Researcher: The target is a FeoA-like domain protein from an Acidobacteriota bacterium, a family associated with ferrous iron transport. The site combines acidic and nonpolar helix residues with neighboring strands and loops. The binder is a nanobody, numbered sequentially rather than by an antibody scheme.

Target: MKTVSSPSRPSPGLAPIHLTELTAGVEARLHAVQLGDEDFALLEALGMTRSCRFRVCKAGDPWIVQVRETRIGLADSVARRLLVVPQA

Starting nanobody: QVQLVETGGGLVQTGGSLRLSCKASGRTSSINVMGWFRQAPGKERDFVAKIRWSSGSTTYADSVKGRFTISRDNASNMVYLLMNNLKPEDTAVYYCAALVVYLDSSGTPILEYYWGQGTQVTVSS

This is the structural model for those sequences.
Amino acid sequence: MKTVSSPSRPSPGLAPIHLTELTAGVEARLHAVQLGDEDFALLEALGMTRSCRFRVCKAGDPWIVQVRETRIGLADSVARRLLVVPQA
Amino acid sequence: QVQLVETGGGLVQTGGSLRLSCKASGRTSSINVMGWFRQAPGKERDFVAKIRWSSGSTTYADSVKGRFTISRDNASNMVYLLMNNLKPEDTAVYYCAALVVYLDSSGTPILEYYWGQGTQVTVSS
Repeated sequence: MKTVSSPSRPSPGLAPIHLTELTAGVEARLHAVQLGDEDFALLEALGMTRSCRFRVCKAGDPWIVQVRETRIGLADSVARRLLVVPQA
Repeated sequence: QVQLVETGGGLVQTGGSLRLSCKASGRTSSINVMGWFRQAPGKERDFVAKIRWSSGSTTYADSVKGRFTISRDNASNMVYLLMNNLKPEDTAVYYCAALVVYLDSSGTPILEYYWGQGTQVTVSS
């Protein structure tokens, strides 16, 4: 039998949300970049690749995320254009 | 800090042409990409074209390919958008944008977009 989520909190499923909706400590996976391919290439060069997992170290402007051993800062103007999927 | 100032907007007839200009000033060495976005009334801001600052590599939205050309003048820190064969659906406020990367005091790379004030382009039937 399928059971509904045990913690009683509804999960939004797999729908992407904006990175700016995350709080500090949350892990997430990069889903899409609404800024175009050149902007994604720059994120990739800094270590933030498609479907990479990251943790929010600091919420707010700028957002600081940890990707493996690297920290990357994202000003609000960039962070609002990143779609992510929170991870459990 | 980077400042962006757009010029060249205006009223033009269908099939006509305009050239938008964007002057970048300030810490322009931190610019990685420059480009143009547009926002029609009641719509979200949409990508139009961008150019990688170092290589000159260009990218265009499908809706403007073959009609619009982005270019830069290295000597003057200018970016241009030549818009040919304009259509009423090109009517929008056009914004110049720059994506910069800088290091904070801890050595962490910070990515930030800067925007101009926008210039109105109106294409009449």

Modeller: All structures and outcomes here are computed, not measured. Substitutions are always in the nanobody, and each candidate is compared with the working design, the best so far.

Researcher: What does Lys50→Leu + Thr108→Ser + Ile110→Ala do?

Modeller: In CDR2, Lys50 touches target Glu38 and forms a salt bridge with Asp39. In CDR3, Thr108 meets target Arg71 and Ile72, and Ile110 meets target Pro62 and Gly73. The candidate scores far below the start, with no reliable pose. Losing the charge pair, shrinking the side chains, or both may be responsible.

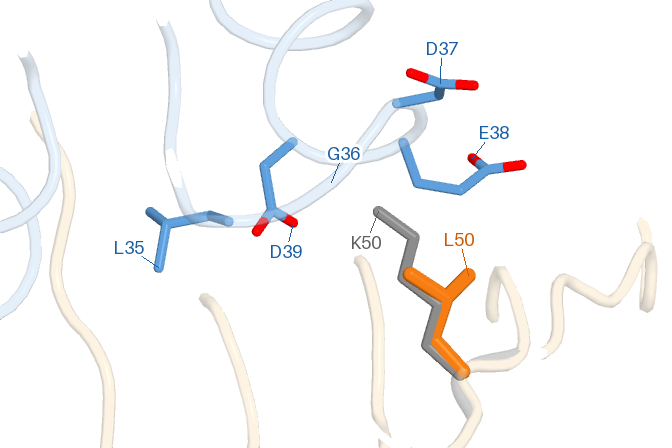
Lys50→Leu overlaid on the earlier pose near target Glu38 and Asp39, with old side chains gray, new ones orange and target residues blue. The close-ups each come from a single predicted structure, whose polar contacts are dashed; some don't hold up in repeat predictions, and the text doesn't count them.

Researcher: And Val33→Ile + Leu103→Tyr + Ile110→Val?

Modeller: Val33, in CDR1, grazes target Glu38 and Asp39, Leu103 has no lasting contact, and Ile110 sits as before. This is predicted to improve binding and becomes the working design. Ile33 rests against both acids, Tyr103 stays free, and Val110 keeps target Gly73. The extra carbon at 33 may fill space, but its effect isn't isolated.

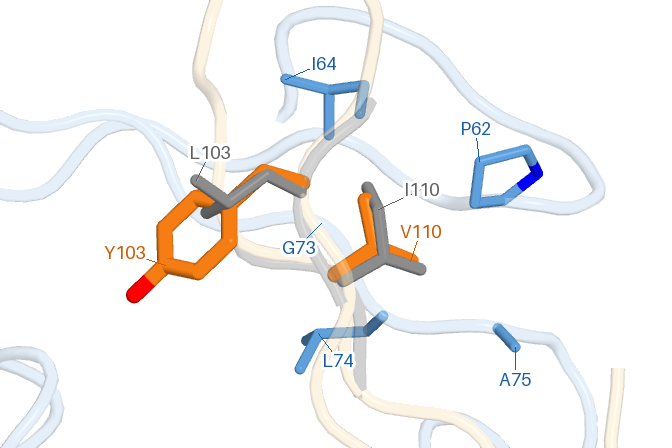
Ile110→Val and Leu103→Tyr, with target Pro62 and Gly73.

Researcher: What about Val101→Ala + Leu111→Ile?

Modeller: Val101 touches target Leu42. Leu111 nestles among target Leu43, Leu46 and Val78, its backbone hydrogen-bonded to those of Gly73 and Ala75. The pair is computed to be highly unfavorable, leaving the pose uncertain. Alanine offers less nonpolar surface, and isoleucine's branch near the backbone may fit poorly.

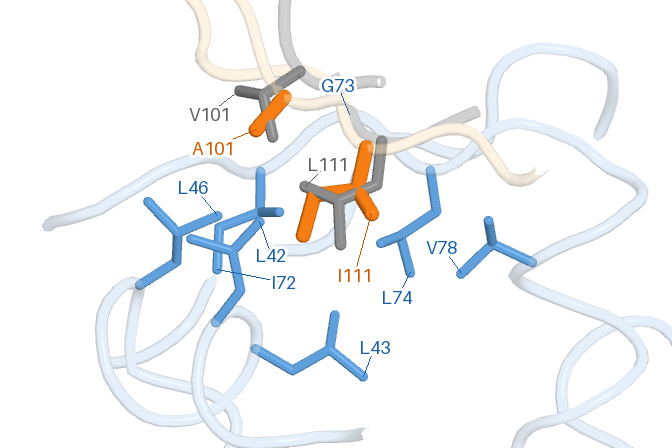
Leu111→Ile and Val101→Ala, with target Leu42, Leu43, Leu46 and Val78.

Researcher: How does Leu99→Ile + Pro109→Phe fare?

Modeller: Leu99 lies against target Asp39 and Leu42. Pro109 touches target Leu46 and shares a backbone hydrogen bond with Gly73. The candidate is far less likely to bind, by the model, and has no dependable pose. Both replacements are nonpolar, so shape or loop stiffness may matter.

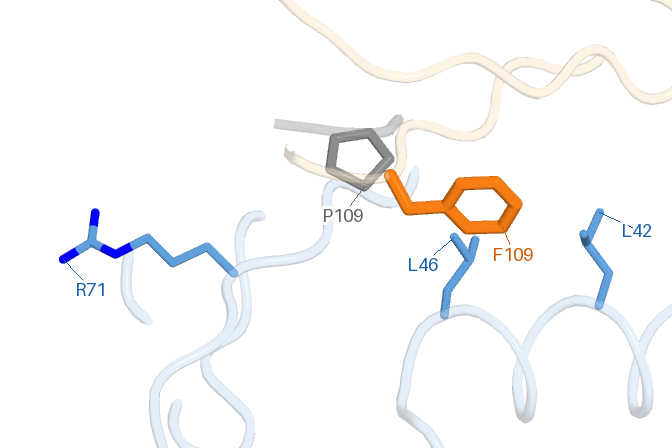
Pro109→Phe overlaid on the earlier pose, near target Leu42, Leu46 and Arg71.

Researcher: Take Arg52→Trp + Pro109→Leu.

Modeller: Arg52, in CDR2, now has a salt bridge with target Glu38 and a hydrogen bond to its backbone, while Pro109 sits on target Leu46. The result is far inferior by the score, without a convincing pose. Proline's ring may be needed to shape CDR3, though tryptophan's bulk could also interfere.

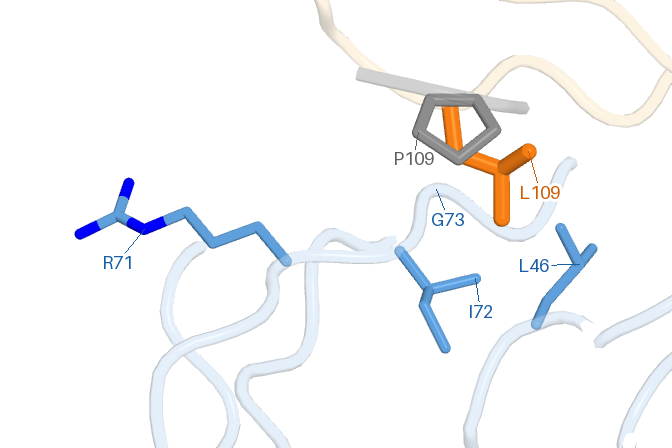
Pro109→Leu overlaid on the earlier pose, near target Leu46 and Gly73.

Researcher: What happens with Val101→Thr + Tyr113→Gly?

Modeller: Val101 covers target Leu42. Tyr113, in CDR3, touches target Leu35 and Asp39, hydrogen-bonds to Asp39, and reaches Ser77 through a backbone hydrogen bond. This scores below the working design. Gly113 keeps only the Ser77 bond, and Thr101 hardly reaches Leu42, which nanobody Leu111 now contacts. The lost side-chain contacts probably explain the decline.

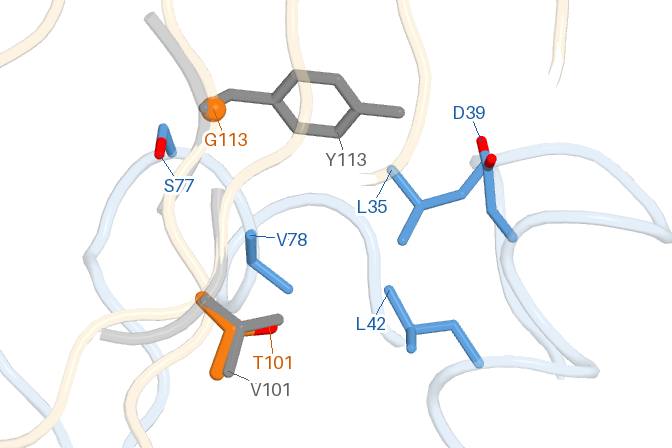
Tyr113→Gly and Val101→Thr, with target Leu35, Asp39, Leu42 and Ser77.

Researcher: And Arg52→Thr + Thr59→Val?

Modeller: Arg52 pairs with target Glu38, which Thr59, also in CDR2, only brushes. The change is computed to be strongly favorable and is carried forward. Both new residues merely skim Glu38, but Val101 gains target Leu46 and Leu111 gains target Leu42. CDR3 may settle more snugly, and this salt bridge appears dispensable.

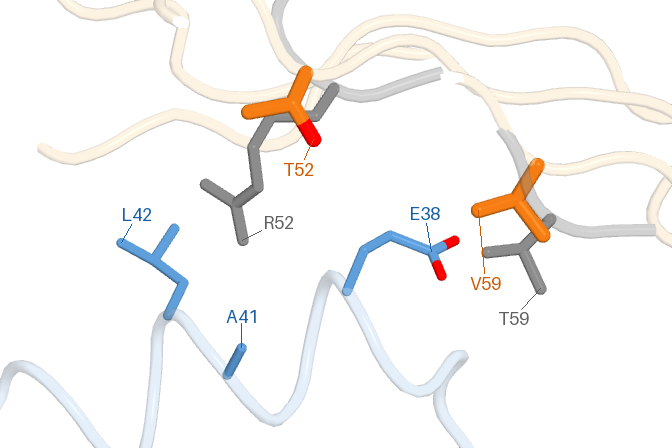
Arg52→Thr and Thr59→Val, with target Glu38, Ala41 and Leu42.

Researcher: What of Ile33→Val + Leu99→Ile + Leu111→Phe?

Modeller: Ile33 touches target Glu38, Leu99 meets target Asp39 and Leu42, and Leu111 sits among the target's leucines and Val78. These substitutions are predicted to impair binding severely, and no clear pose emerges. Valine at 33 was tolerated initially, so suspicion falls on altered branching at 99 or crowding at 111.

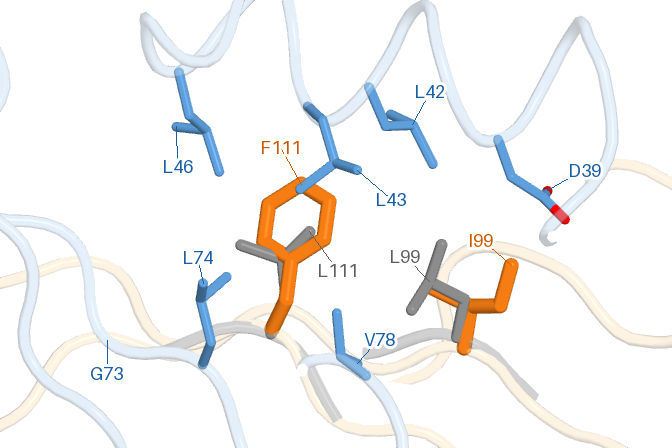
Leu111→Phe and Leu99→Ile, with target Asp39, Leu42, Leu43, Leu46 and Val78.

Researcher: How about Ser30→Gly + Thr52→Arg?

Modeller: Ser30, in CDR1, has no persistent contact, and Thr52 just skims target Glu38. This candidate scores above the working design and replaces it. Neither new residue holds a steady contact, and Val101 loses target Leu46, so the contacts don't explain the gain. With arginine back, its removal looks less likely to explain the earlier improvement.

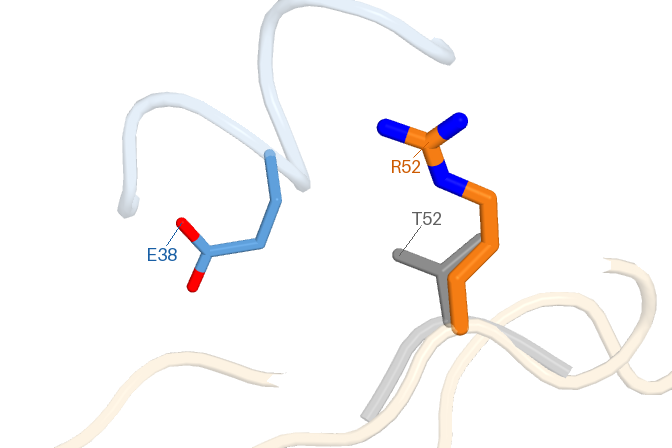
Thr52→Arg, with target Glu38.

Researcher: What does Thr108→Asp + Tyr113→Ser give?

Modeller: Thr108 lies on target Arg71 and Ile72, and Tyr113 on target Leu35 and Asp39. Binding is much less likely, by the model, and the pose is unresolved. Aspartate could in principle pair with Arg71, but charge beside Ile72 may be costly, and serine is probably too short to replace tyrosine.

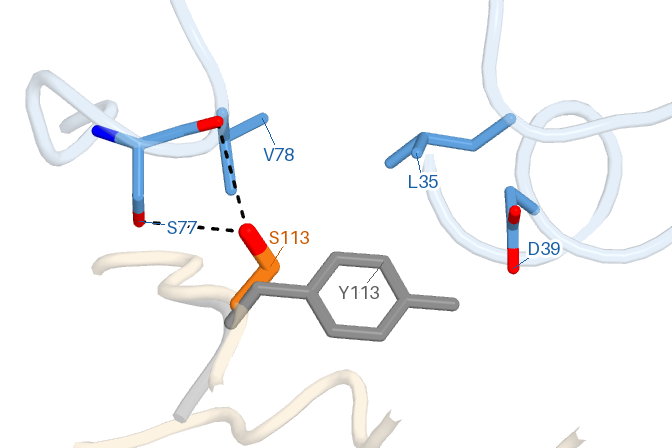
Tyr113→Ser, with target Leu35, Asp39, Ser77 and Val78.

Researcher: Consider Asn32→Thr + Leu99→Val + Val110→Thr.

Modeller: Asn32, in CDR1, and Leu99 both touch target Leu42, and Leu99 also meets Asp39. Val110 rests on target Pro62 and Gly73. The trio scores far below the working design, with no trustworthy placement. Shortening 99 or adding a hydroxyl at 110 could weaken nonpolar packing.

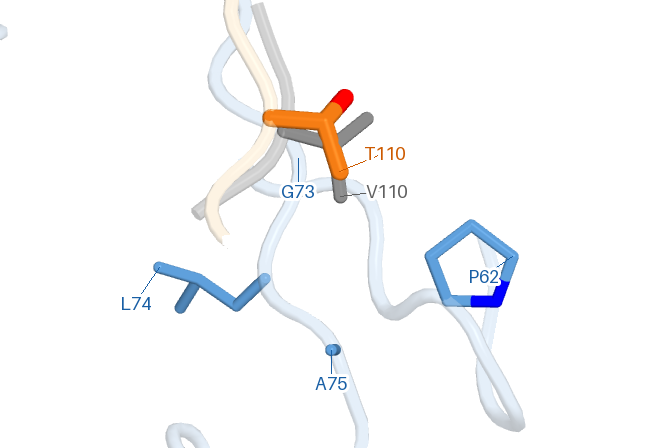
Val110→Thr, with target Pro62, Gly73, Leu74 and Ala75.

Researcher: And Ile33→Leu + Val110→Gly + Leu111→Asp?

Modeller: Ile33 contacts target Glu38, Val110 target Pro62 and Gly73, and Leu111 target Leu42, Leu43 and Val78. This is computed to be very unfavorable, without a settled pose. Burying a charge among nonpolar residues is generally costly, and glycine may loosen the segment that bonds to the target's backbone.

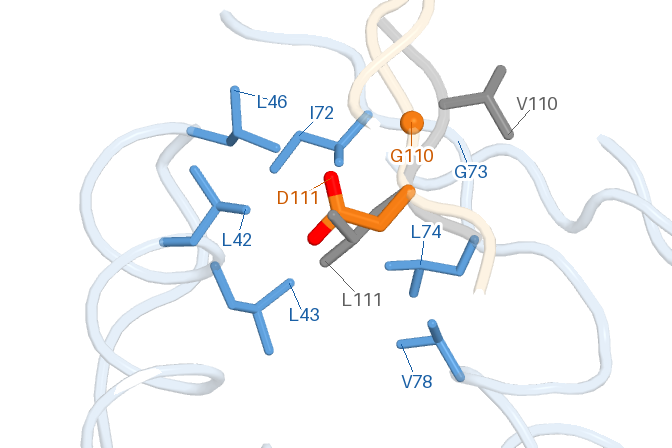
Leu111→Asp and Val110→Gly overlaid on the earlier pose, near target Leu42, Leu43, Gly73 and Val78.

Researcher: What follows from Val59→Lys + Val101→Phe?

Modeller: Val59 brushes target Glu38, and Val101 sits on target Leu42. The candidate is far inferior by the score. Yet Lys59 forms a salt bridge with target Asp37 and touches Glu38, while Phe101 contacts Leu46 instead of Leu42. An exposed salt bridge may add little, and the ring may disturb the fit.

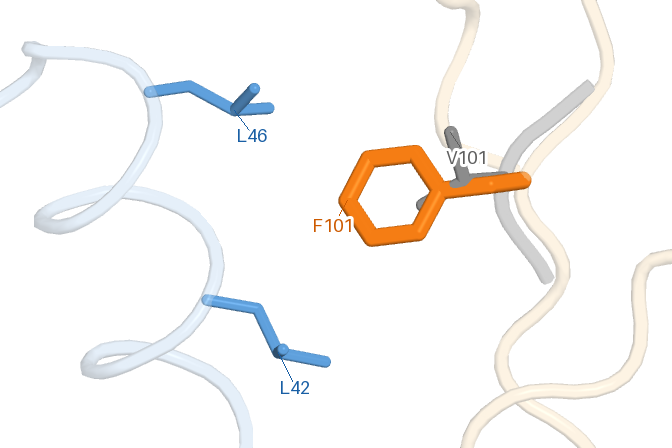
Val101→Phe, with target Leu42 and Leu46.

Researcher: How does Ile33→Thr + Lys50→Met compare?

Modeller: Both old residues touch target Glu38, and Lys50 forms salt bridges with it and Asp39. The pair is predicted to impair binding greatly. Thr33 hydrogen-bonds to Asp39, Met50 touches target Gly36 and both acids, and Tyr113 gains packing against target Ser77 and Val78. However, the salt bridges vanish, Leu99 and Val101 leave target Leu42, and Pro109 leaves target Leu46. Without lysine's charge, the nanobody may shift.

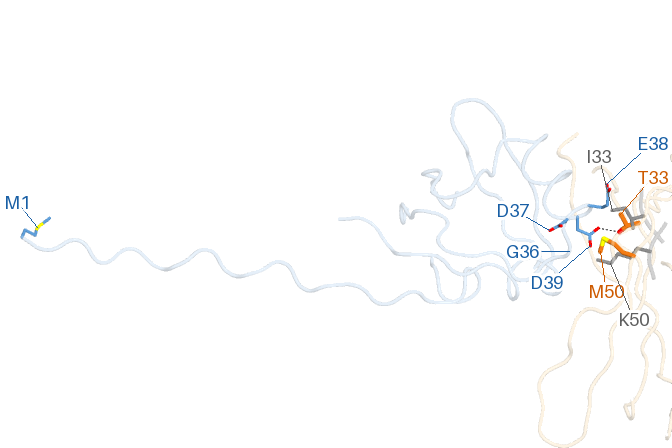
Lys50→Met and Ile33→Thr, with target Gly36, Glu38 and Asp39.

Researcher: What about Pro109→Leu + Tyr113→Arg?

Modeller: Pro109 meets target Leu46 and Gly73, and Tyr113 hydrogen-bonds to target Asp39 beside Leu35. This candidate is much less likely to bind, by the model, and its placement is doubtful. Arginine might suit Asp39, but any benefit could be masked by losing tyrosine's ring or proline's rigidity.

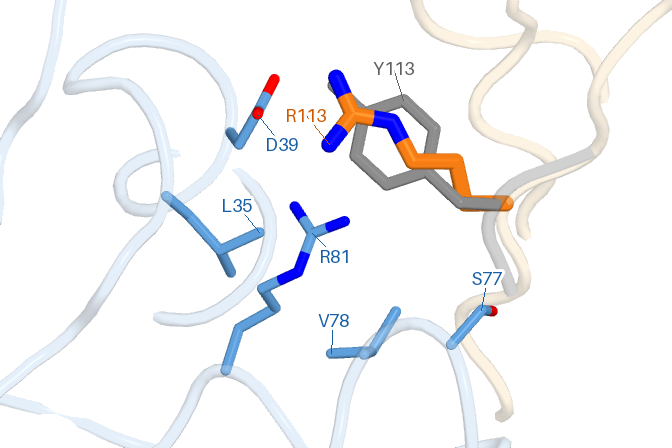
Tyr113→Arg overlaid on the earlier pose, near target Leu35, Asp39 and Arg81.

Researcher: And Lys50→Gln + Pro109→Leu?

Modeller: Lys50 pairs with target Glu38 and Asp39, and Pro109 rests on target Leu46. The combination scores far below the working design and lacks a credible pose. Glutamine is polar but cannot offset the acids' charge, and leucine may again leave CDR3 too flexible.

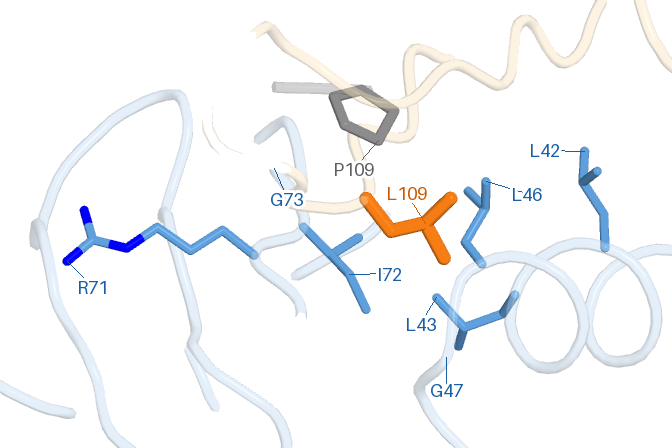
Pro109→Leu overlaid on the earlier pose, near target Leu46, Ile72 and Gly73.

Researcher: Which design is best overall?

Modeller: The one carrying Ser30→Gly + Val33→Ile + Thr59→Val + Leu103→Tyr + Ile110→Val. It scores far above the start, with a confidently predicted interface.

Final nanobody: QVQLVETGGGLVQTGGSLRLSCKASGRTSGINIMGWFRQAPGKERDFVAKIRWSSGSTVYADSVKGRFTISRDNASNMVYLLMNNLKPEDTAVYYCAALVVYYDSSGTPVLEYYWGQGTQVTVSS

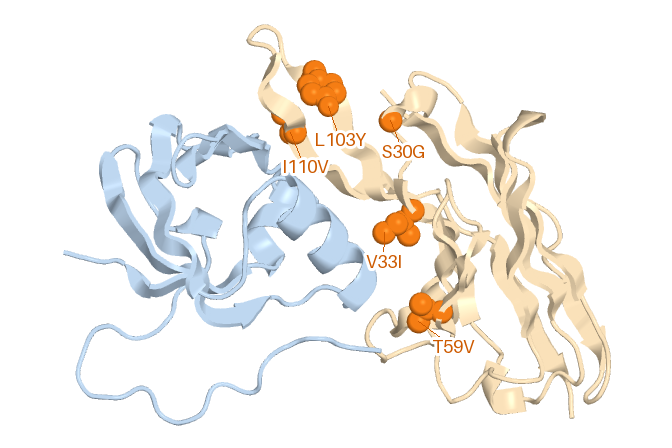
The final complex, with the target pale blue, the nanobody pale orange and side chains that differ from the start as orange spheres.

Researcher: So what does this target want?

Modeller: Substitutions always came in groups, so individual roles are inferred. The predictions favor a CDR3 whose backbone bonds to target Gly73 and Ala75, with rigid proline at 109, a branched nonpolar residue at 110 and leucine at 111. Leucine at 99 and valine at 101 cover target Leu42. The acidic patch, target Glu38 and Asp39, appears best met by positively charged Lys50, with Ile33 packed alongside and Tyr113 supplying a ring and a hydrogen bond.

Nanobody positions 30, 52, 59 and 103 offer more latitude. The predictions argue against neutralizing 50, replacing Pro109 or Tyr113, changing the size, branching or polarity of 99, 101 and 111, or trading nonpolar fit for peripheral salt bridges.